Researcher: How does a small helical binder cover a greasy surface while accommodating the charged residues around its rim? That is the problem posed by this EF-hand domain-containing protein from Pentapetalae.

The target sequence is: MADEQAELNRIFKRFDLNGDGKISAAELGDCLKTLGSVTAEEVKRMMAEIDTDGDGSISYQEFLDFAKANSGLMKDVAKIF

The starting binder, an 88-residue miniprotein, is: PSVKELEKELDKLLKKAKKIFNLSDEIFNLLKEAFFEVFRKKAEKLKKKGKEEEVEKVLRRYIDYLKFHLVAFDFFEDLIEKAEKKLQ

Predicted structure:
């Protein structure tokens, strides 16, 4: 549990390029390019999914809520091993 | 058919992870099988709860969450170690 929050904090900080405590659509897109091409439409979809207050940025709390809703993915995969 | 598209996207993302972490074919195949099993089981659980209409959205969220982990390089090292132990 403590390890998970430290991991989530590192992930969030990797995307928060200007250090303002939020992830902008531009920062999200720039970081996702490390995985290959990314479209503006993909970035917009991901922003809409996570940015629950609709201010155009992902706050740390919004990211935590998203991560908690999906934490089962990584835990379930790890259990197979 | 939308689940099949999500499975294709997962396969593409895991192939990217294979290159990022320089995974052997054996480790890659173990991880791929594990992720696909988890996706399939999640879809089955949602259908059993009468939430079949949510399957695509939930699996899409899993893929998005995996993308965050790959960009940060945080999760796969532990998972790779577990897969290596399985192969012994």
């Amino acid at each position: 549990m403590a390890d998970e929050q430290a991991e989530l904090n590192r992930i969030f900080k990797r995307f928060d390029l200007n250090g303002d405590g939020k992830i902008s659509a531009a920062e999200l897109g720039d970081c996702l390019k490390t995985l290959g091409s990314v479209t503006a439409e993909e970035v917009k979809r991901m922003m809409a999914e996570i940015d629950t207050d609709g201010d155009g940025s992902i706050s740390y709390q919004e990211f935590l809520d998203f991560a908690k809703a999906n934490s089962g993915l990584m835990k379930d995969v790890a259990k197979i091993f | 058919p939308s689940v099949k598209e999500l499975e294709k996207e997962l396969d593409k993302l895991l192939k990217k992870a294979k290159k990022i972490f320089n995974l052997s074919d054996e480790i890659f195949n173990l991880l791929k099988e594990a992720f696909f099993e988890v996706f399939r089981k999640k879809a089955e659980k949602l259908k059993k709860k009468g939430k079949e209409e949510e399957v695509e959205k939930v699996l899409r969220r899993y893929i998005d969450y995996l993308k965050f982990h790959l960009v940060a390089f945080d999760f796969f090292e532990d998972l790779i170690e577990k897969a290596e132990k399985k192969l012994q």

Modeller: Its third helix lies across the target's hydrophobic side chains, while its second and fourth meet the target's C-terminal stretch. All structures and outcomes here are model predictions, plausible but untested.

Researcher: What happens with Asp64 to Leu and Tyr65 to Trp, in the binder's third helix?

Modeller: Predicted binding is about the same. Leu64 gives up a salt bridge to target Arg45, but removes a negative charge near Glu49 and reaches Ile50 and Phe66. Trp65 trades target Met74 for Leu8 and Phe63. Gains and losses may cancel, and the start remains the working design.

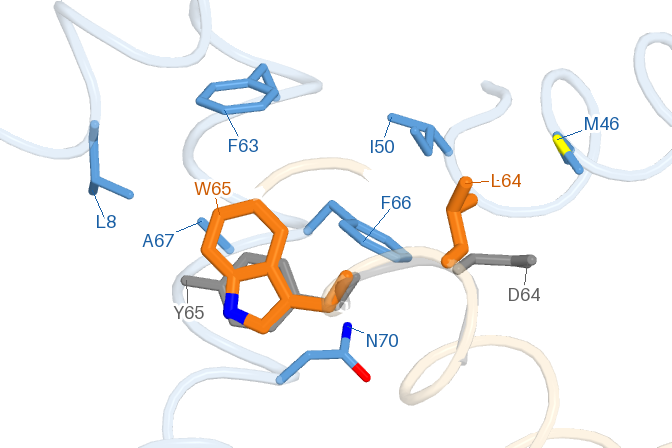
Asp64 to Leu and Tyr65 to Trp near target Met46, Ile50 and Phe66, with old side chains gray, new ones orange and target residues blue. In every panel, a dashed line is a polar contact in that particular model; the text follows the consensus of the predictions, so the two can differ.

Researcher: And Tyr65 to Trp with Lys82 to Trp?

Modeller: Again the prediction hardly moves, and neither is kept. Trp65 makes the same trade, while Trp82, in the fourth helix, adds target Ala78 to its contact with Phe81. Extra bulk brings no evident benefit.

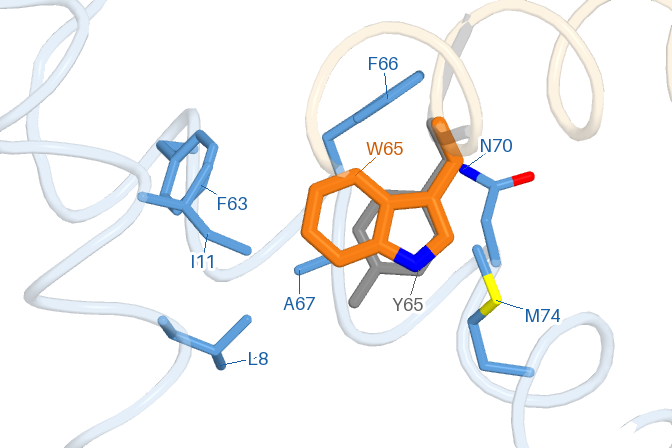
Tyr65 to Trp among target Leu8, Phe63, Phe66 and Met74.

Researcher: What about Leu30 to Met, Arg61 to Ala and Phe68 to Leu?

Modeller: This mutant is predicted to bind about as tightly, so the working design stays. Met30 still touches target Phe81, and Ala61 loses the salt bridge to Glu49. Leu68 keeps the target's Phe15, Phe63 and Phe66 but no longer reaches Ile11, Leu28, Met46 or Ile50. The contacts don't explain why those losses cost so little.

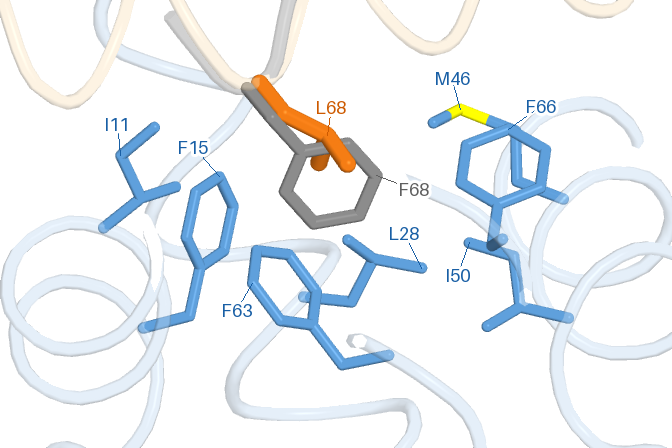
Phe68 to Leu beside target Phe15, Met46, Ile50 and Phe63.

Researcher: Suppose Tyr65 goes to Leu and Lys82 to Ile?

Modeller: The pair is predicted to bind more weakly and is dropped. Ile82 still meets target Phe81, but Leu65 retains only Phe66, losing Ala67, Asn70 and Met74. A broad ring probably spans this patch better than a branched chain, though the changes aren't separated.

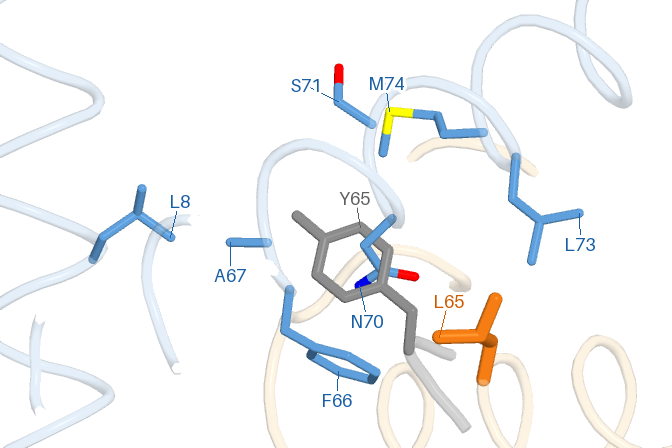
Tyr65 to Leu near target Phe66, Ala67, Asn70 and Met74.

Researcher: How do Tyr62 to Gln and Tyr65 to Phe fare?

Modeller: Together they are predicted to bind more tightly, giving a new working design. Gln62, in the third helix, keeps target Asn70 and Leu73 and adds a hydrogen bond to the Leu73 backbone. Phe65 keeps tyrosine's partners and gains target Leu8 and Ser71, perhaps settling in more easily without the hydroxyl. Binder Lys42 also forms a salt bridge with target Asp76. Either change could be responsible.

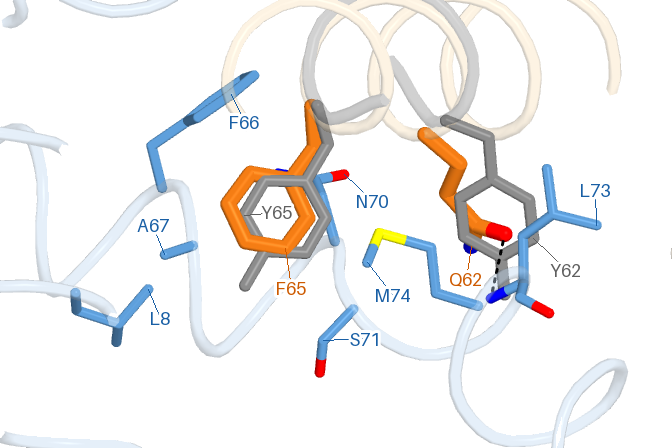
Tyr62 to Gln and Tyr65 to Phe with target Leu8, Asn70, Ser71 and Leu73.

Researcher: What follows from Lys16 to Met, Phe35 to Leu and Ala83 to Val?

Modeller: Much weaker binding is predicted, so none is kept. Met16, in the first helix, still touches target Leu35, and Val83 still touches Phe81. The binder's Leu35, in the second helix, keeps target Val77 but loses Leu73, while binder Leu30 and Leu31 part from Phe81. The smaller side chain or the bulkier Val83 may unsettle these helices.

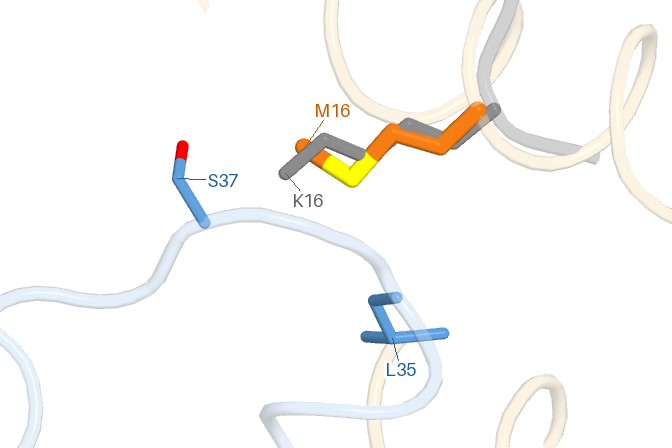
Lys16 to Met beside target Leu35 and Ser37.

Researcher: And Phe35 to Arg with Phe68 to Trp?

Modeller: That mutant is predicted to bind far more weakly and is discarded. No reliable bound arrangement emerges, so its contacts are unknown. Arginine would put a charge against target Leu73 and Val77, and tryptophan might crowd the pocket around Phe15 and Phe63, but both ideas are conjecture.

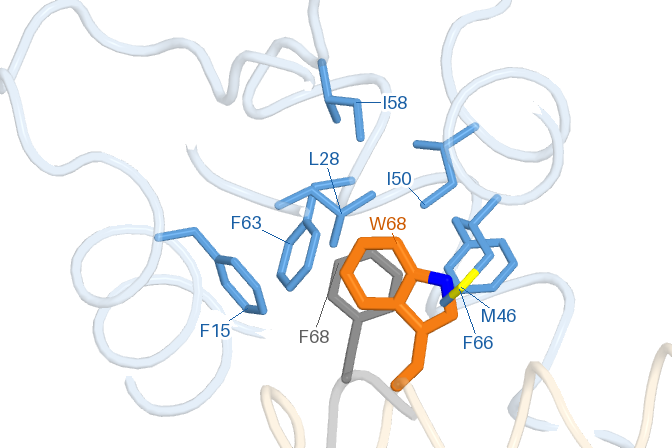
Phe68 to Trp with target Phe15, Leu28, Met46 and Phe63.

Researcher: What about Phe68 to Met and Phe73 to Gly?

Modeller: Here the model predicts tighter binding, and both enter the working design. Met68 touches less of the pocket, keeping only target Phe15 and Phe63. Binder Phe73, in the loop after the third helix, has no steady target contact, and its replacement just grazes Glu7 and Ile11. Neighbouring binder Asp74 gains a backbone hydrogen bond to target Glu7. Glycine's flexibility may let the loop settle, although its effect isn't isolated.

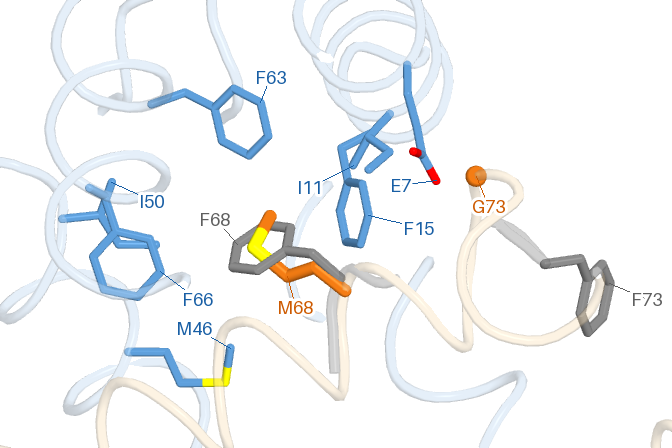
Phe68 to Met and Phe73 to Gly near target Glu7, Ile11, Phe15 and Phe63.

Researcher: Does Leu13 to Arg with Arg61 to Asn alter anything?

Modeller: Predicted binding stays level, and the working design stands. Leu13, in the first helix, only brushes target Leu35, whereas Arg13 forms a salt bridge with Glu42. Asn61 hydrogen-bonds to target Glu49 but loses Asn70. Such rim interactions compete with water, which may limit their worth.

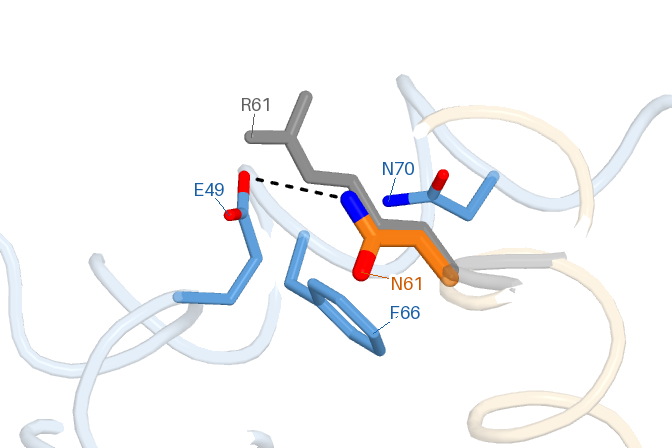
Arg61 to Asn beside target Glu49, Phe66 and Asn70.

Researcher: How about Lys16 to Gln and Val38 to Ala?

Modeller: Binding is predicted to be much the same, and neither is adopted. Gln16 stays against target Leu35 but loses lysine's hydrogen bond to its backbone. Ala38, in the second helix, keeps target Asp76 and Val77 but loses Leu73. Binder Phe39 and Leu66 now touch Leu73, possibly compensating.

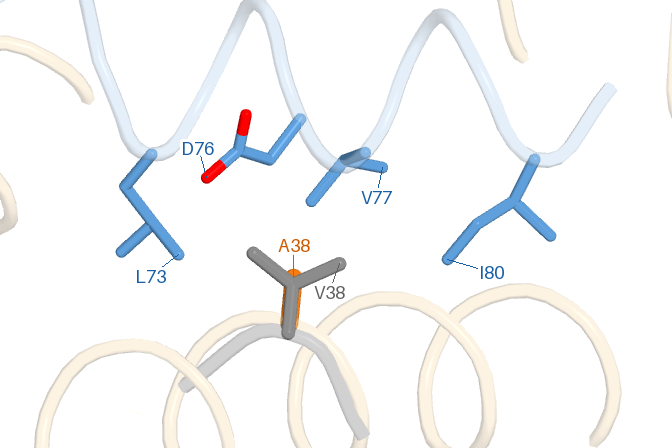
Val38 to Ala facing target Leu73, Asp76 and Val77.

Researcher: What do Phe39 to Leu, Lys57 to Arg and Met68 to Phe do?

Modeller: They are predicted to bind more tightly and become the working design. Phe68 recovers target Ile11, Leu28, Met46 and Ile50. Position 39 only skims target Leu73 before and after, and position 57 has no steady contact either way. Binder Phe35 and Leu66 also gain target Leu73. A fuller pocket is a plausible cause, but leucine and methionine are tolerated at 68 in earlier mutants, so the other changes may matter.

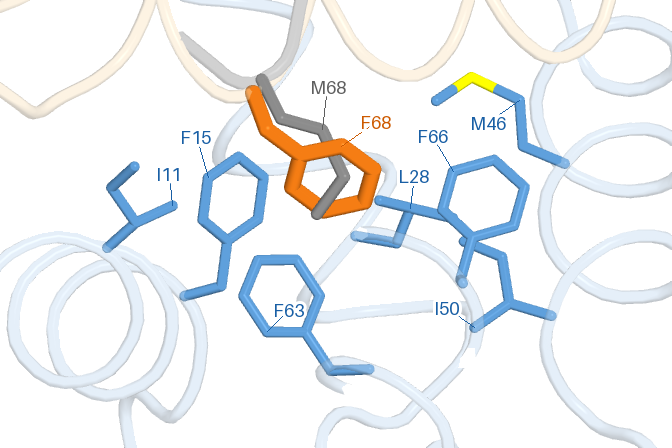
Met68 to Phe among target Ile11, Phe15, Leu28, Met46, Ile50 and Phe63.

Researcher: And Val38 to Ala, now with Phe75 to Leu?

Modeller: This mutant is predicted to bind much more weakly and is set aside. Ala38 barely reaches target Leu73, Asp76 and Val77. Leu75, at the start of the fourth helix, preserves the contact with target Met74 and the backbone hydrogen bond to Glu7, but binder Phe65 loses Met74. Ala38's earlier tolerance casts suspicion on Leu75, though the surrounding sequence now differs.

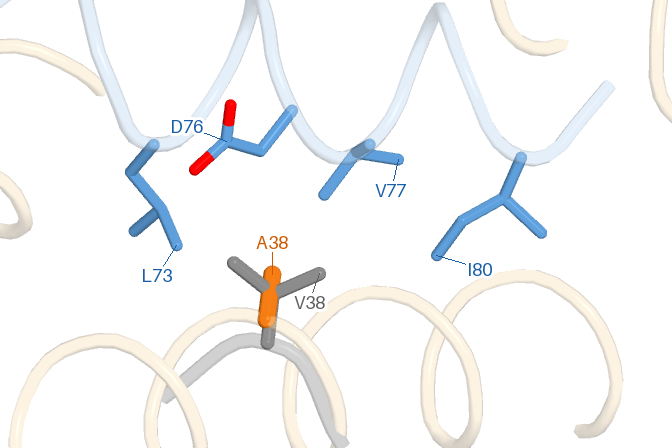
Val38 to Ala with target Leu73, Asp76, Val77 and Ile80.

Researcher: What of Lys12 to Arg, Lys42 to Arg and Phe75 to Leu?

Modeller: Far weaker binding is expected, so the working design stays. Position 12 has no steady target contact in either form. Arg42, in the second helix, keeps the salt bridge to target Asp76 and hydrogen-bonds to the Ser71 backbone, but loses lysine's close fit against Gly72 and Asp76. Leu75 keeps its partners and adds target Met1. These contacts don't readily explain so large a drop.

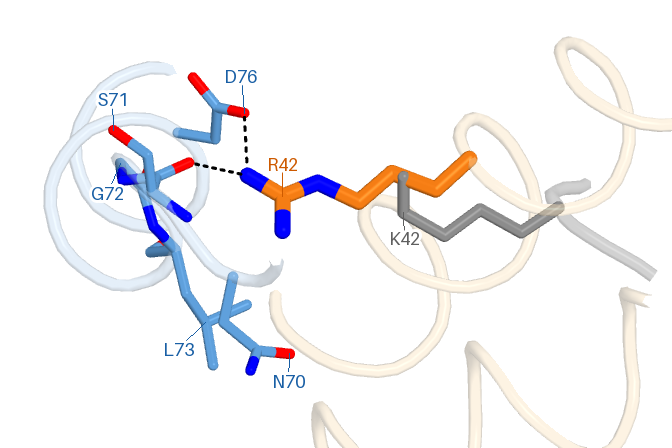
Lys42 to Arg near target Ser71, Gly72, Leu73 and Asp76.

Researcher: And Lys42 to Arg with Leu30 to Val?

Modeller: This too is predicted to bind much more weakly and isn't kept. Val30 still touches target Phe81, and Arg42 rearranges as before. Binder Gln62 loses its hydrogen bond to target Leu73, and binder Leu66 loses that residue too. Arginine's broader tip may disturb this corner, though it never appears alone.

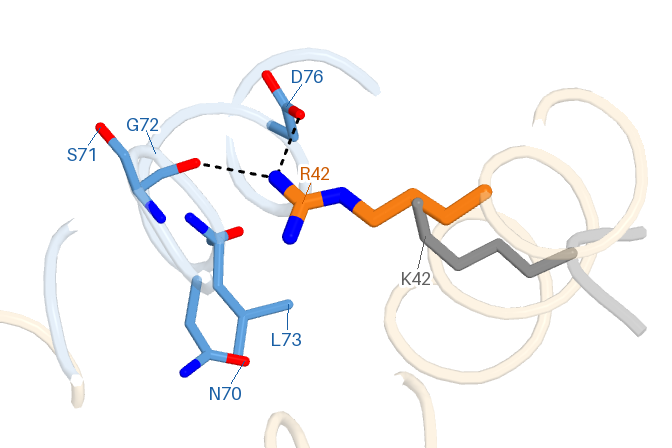
Lys42 to Arg alongside target Asn70, Ser71, Leu73 and Asp76.

Researcher: What happens with Lys16 to Gln and His69 to Asn?

Modeller: The prediction shows little difference, leaving the working design as it is. Gln16 still meets target Leu35. Asn69, in the third helix, keeps target Met74 but loses Ile11, suggesting that this contact contributes little.

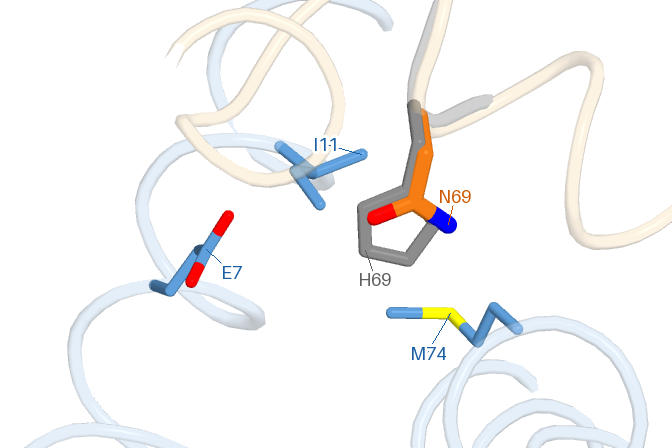
His69 to Asn near target Glu7, Ile11 and Met74.

Researcher: How do Phe35 to Leu, Arg60 to Trp and Arg61 to Met fare?

Modeller: They are predicted to bind far more weakly and are left out. Trp60 removes a positive charge near target Arg45, and Met61 keeps Glu49 and Phe66. However, binder Leu35 again loses target Leu73, and binder Lys42 loses its fit against Gly72, Leu73 and Asp76. Leucine may support the second helix less well than phenylalanine, though the other changes could contribute.

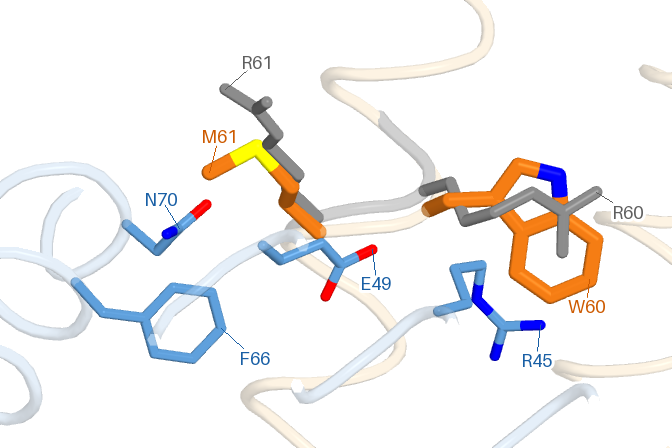
Arg60 to Trp and Arg61 to Met beside target Arg45, Glu49 and Phe66.

Researcher: Which design comes out best overall?

Modeller: The one carrying Phe39 to Leu, Lys57 to Arg, Tyr62 to Gln, Tyr65 to Phe and Phe73 to Gly, with Phe68 restored. It is predicted to bind far more tightly than the start, with a confidently modelled interface.

Its sequence is: PSVKELEKELDKLLKKAKKIFNLSDEIFNLLKEAFFEVLRKKAEKLKKKGKEEEVERVLRRQIDFLKFHLVAGDFFEDLIEKAEKKLQ

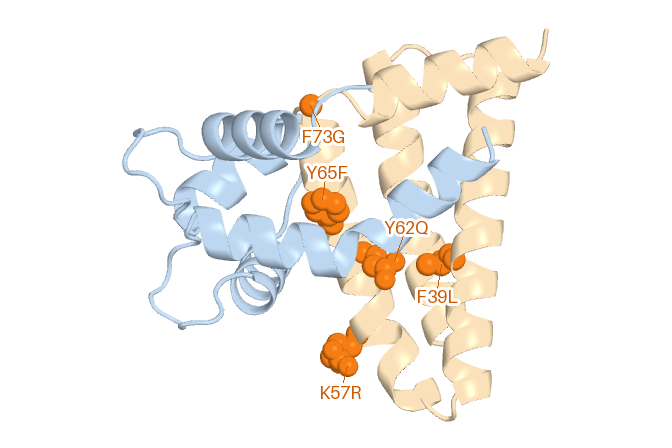
The final complex, with the target pale blue, the binder pale orange and side chains that differ from the start as orange spheres.

Researcher: So what does this target want from a binder?

Modeller: The predictions favor a hydrophobic core on the third helix. Position 65 suits an aromatic ring, with phenylalanine spanning target Leu8, Phe66 and Met74. Binder Phe68 fills the pocket around target Phe15 and Phe63, though leucine and methionine seem acceptable. Binder Phe35 and Val38 cover target Leu73 and Val77, Phe75 meets Met74, and the second and fourth helices surround Phe81.

Around that core, they favor Gln62 for hydrogen bonding to the target's Leu73 backbone, Lys42 for pairing with target Asp76, and a flexible glycine at binder position 73. Extra polar contacts elsewhere on the rim bring no clear gain. They argue against leucine at 35, 65 or 75, arginine at 42, and Arg35 combined with Trp68, bearing in mind that each of these appears only alongside other changes.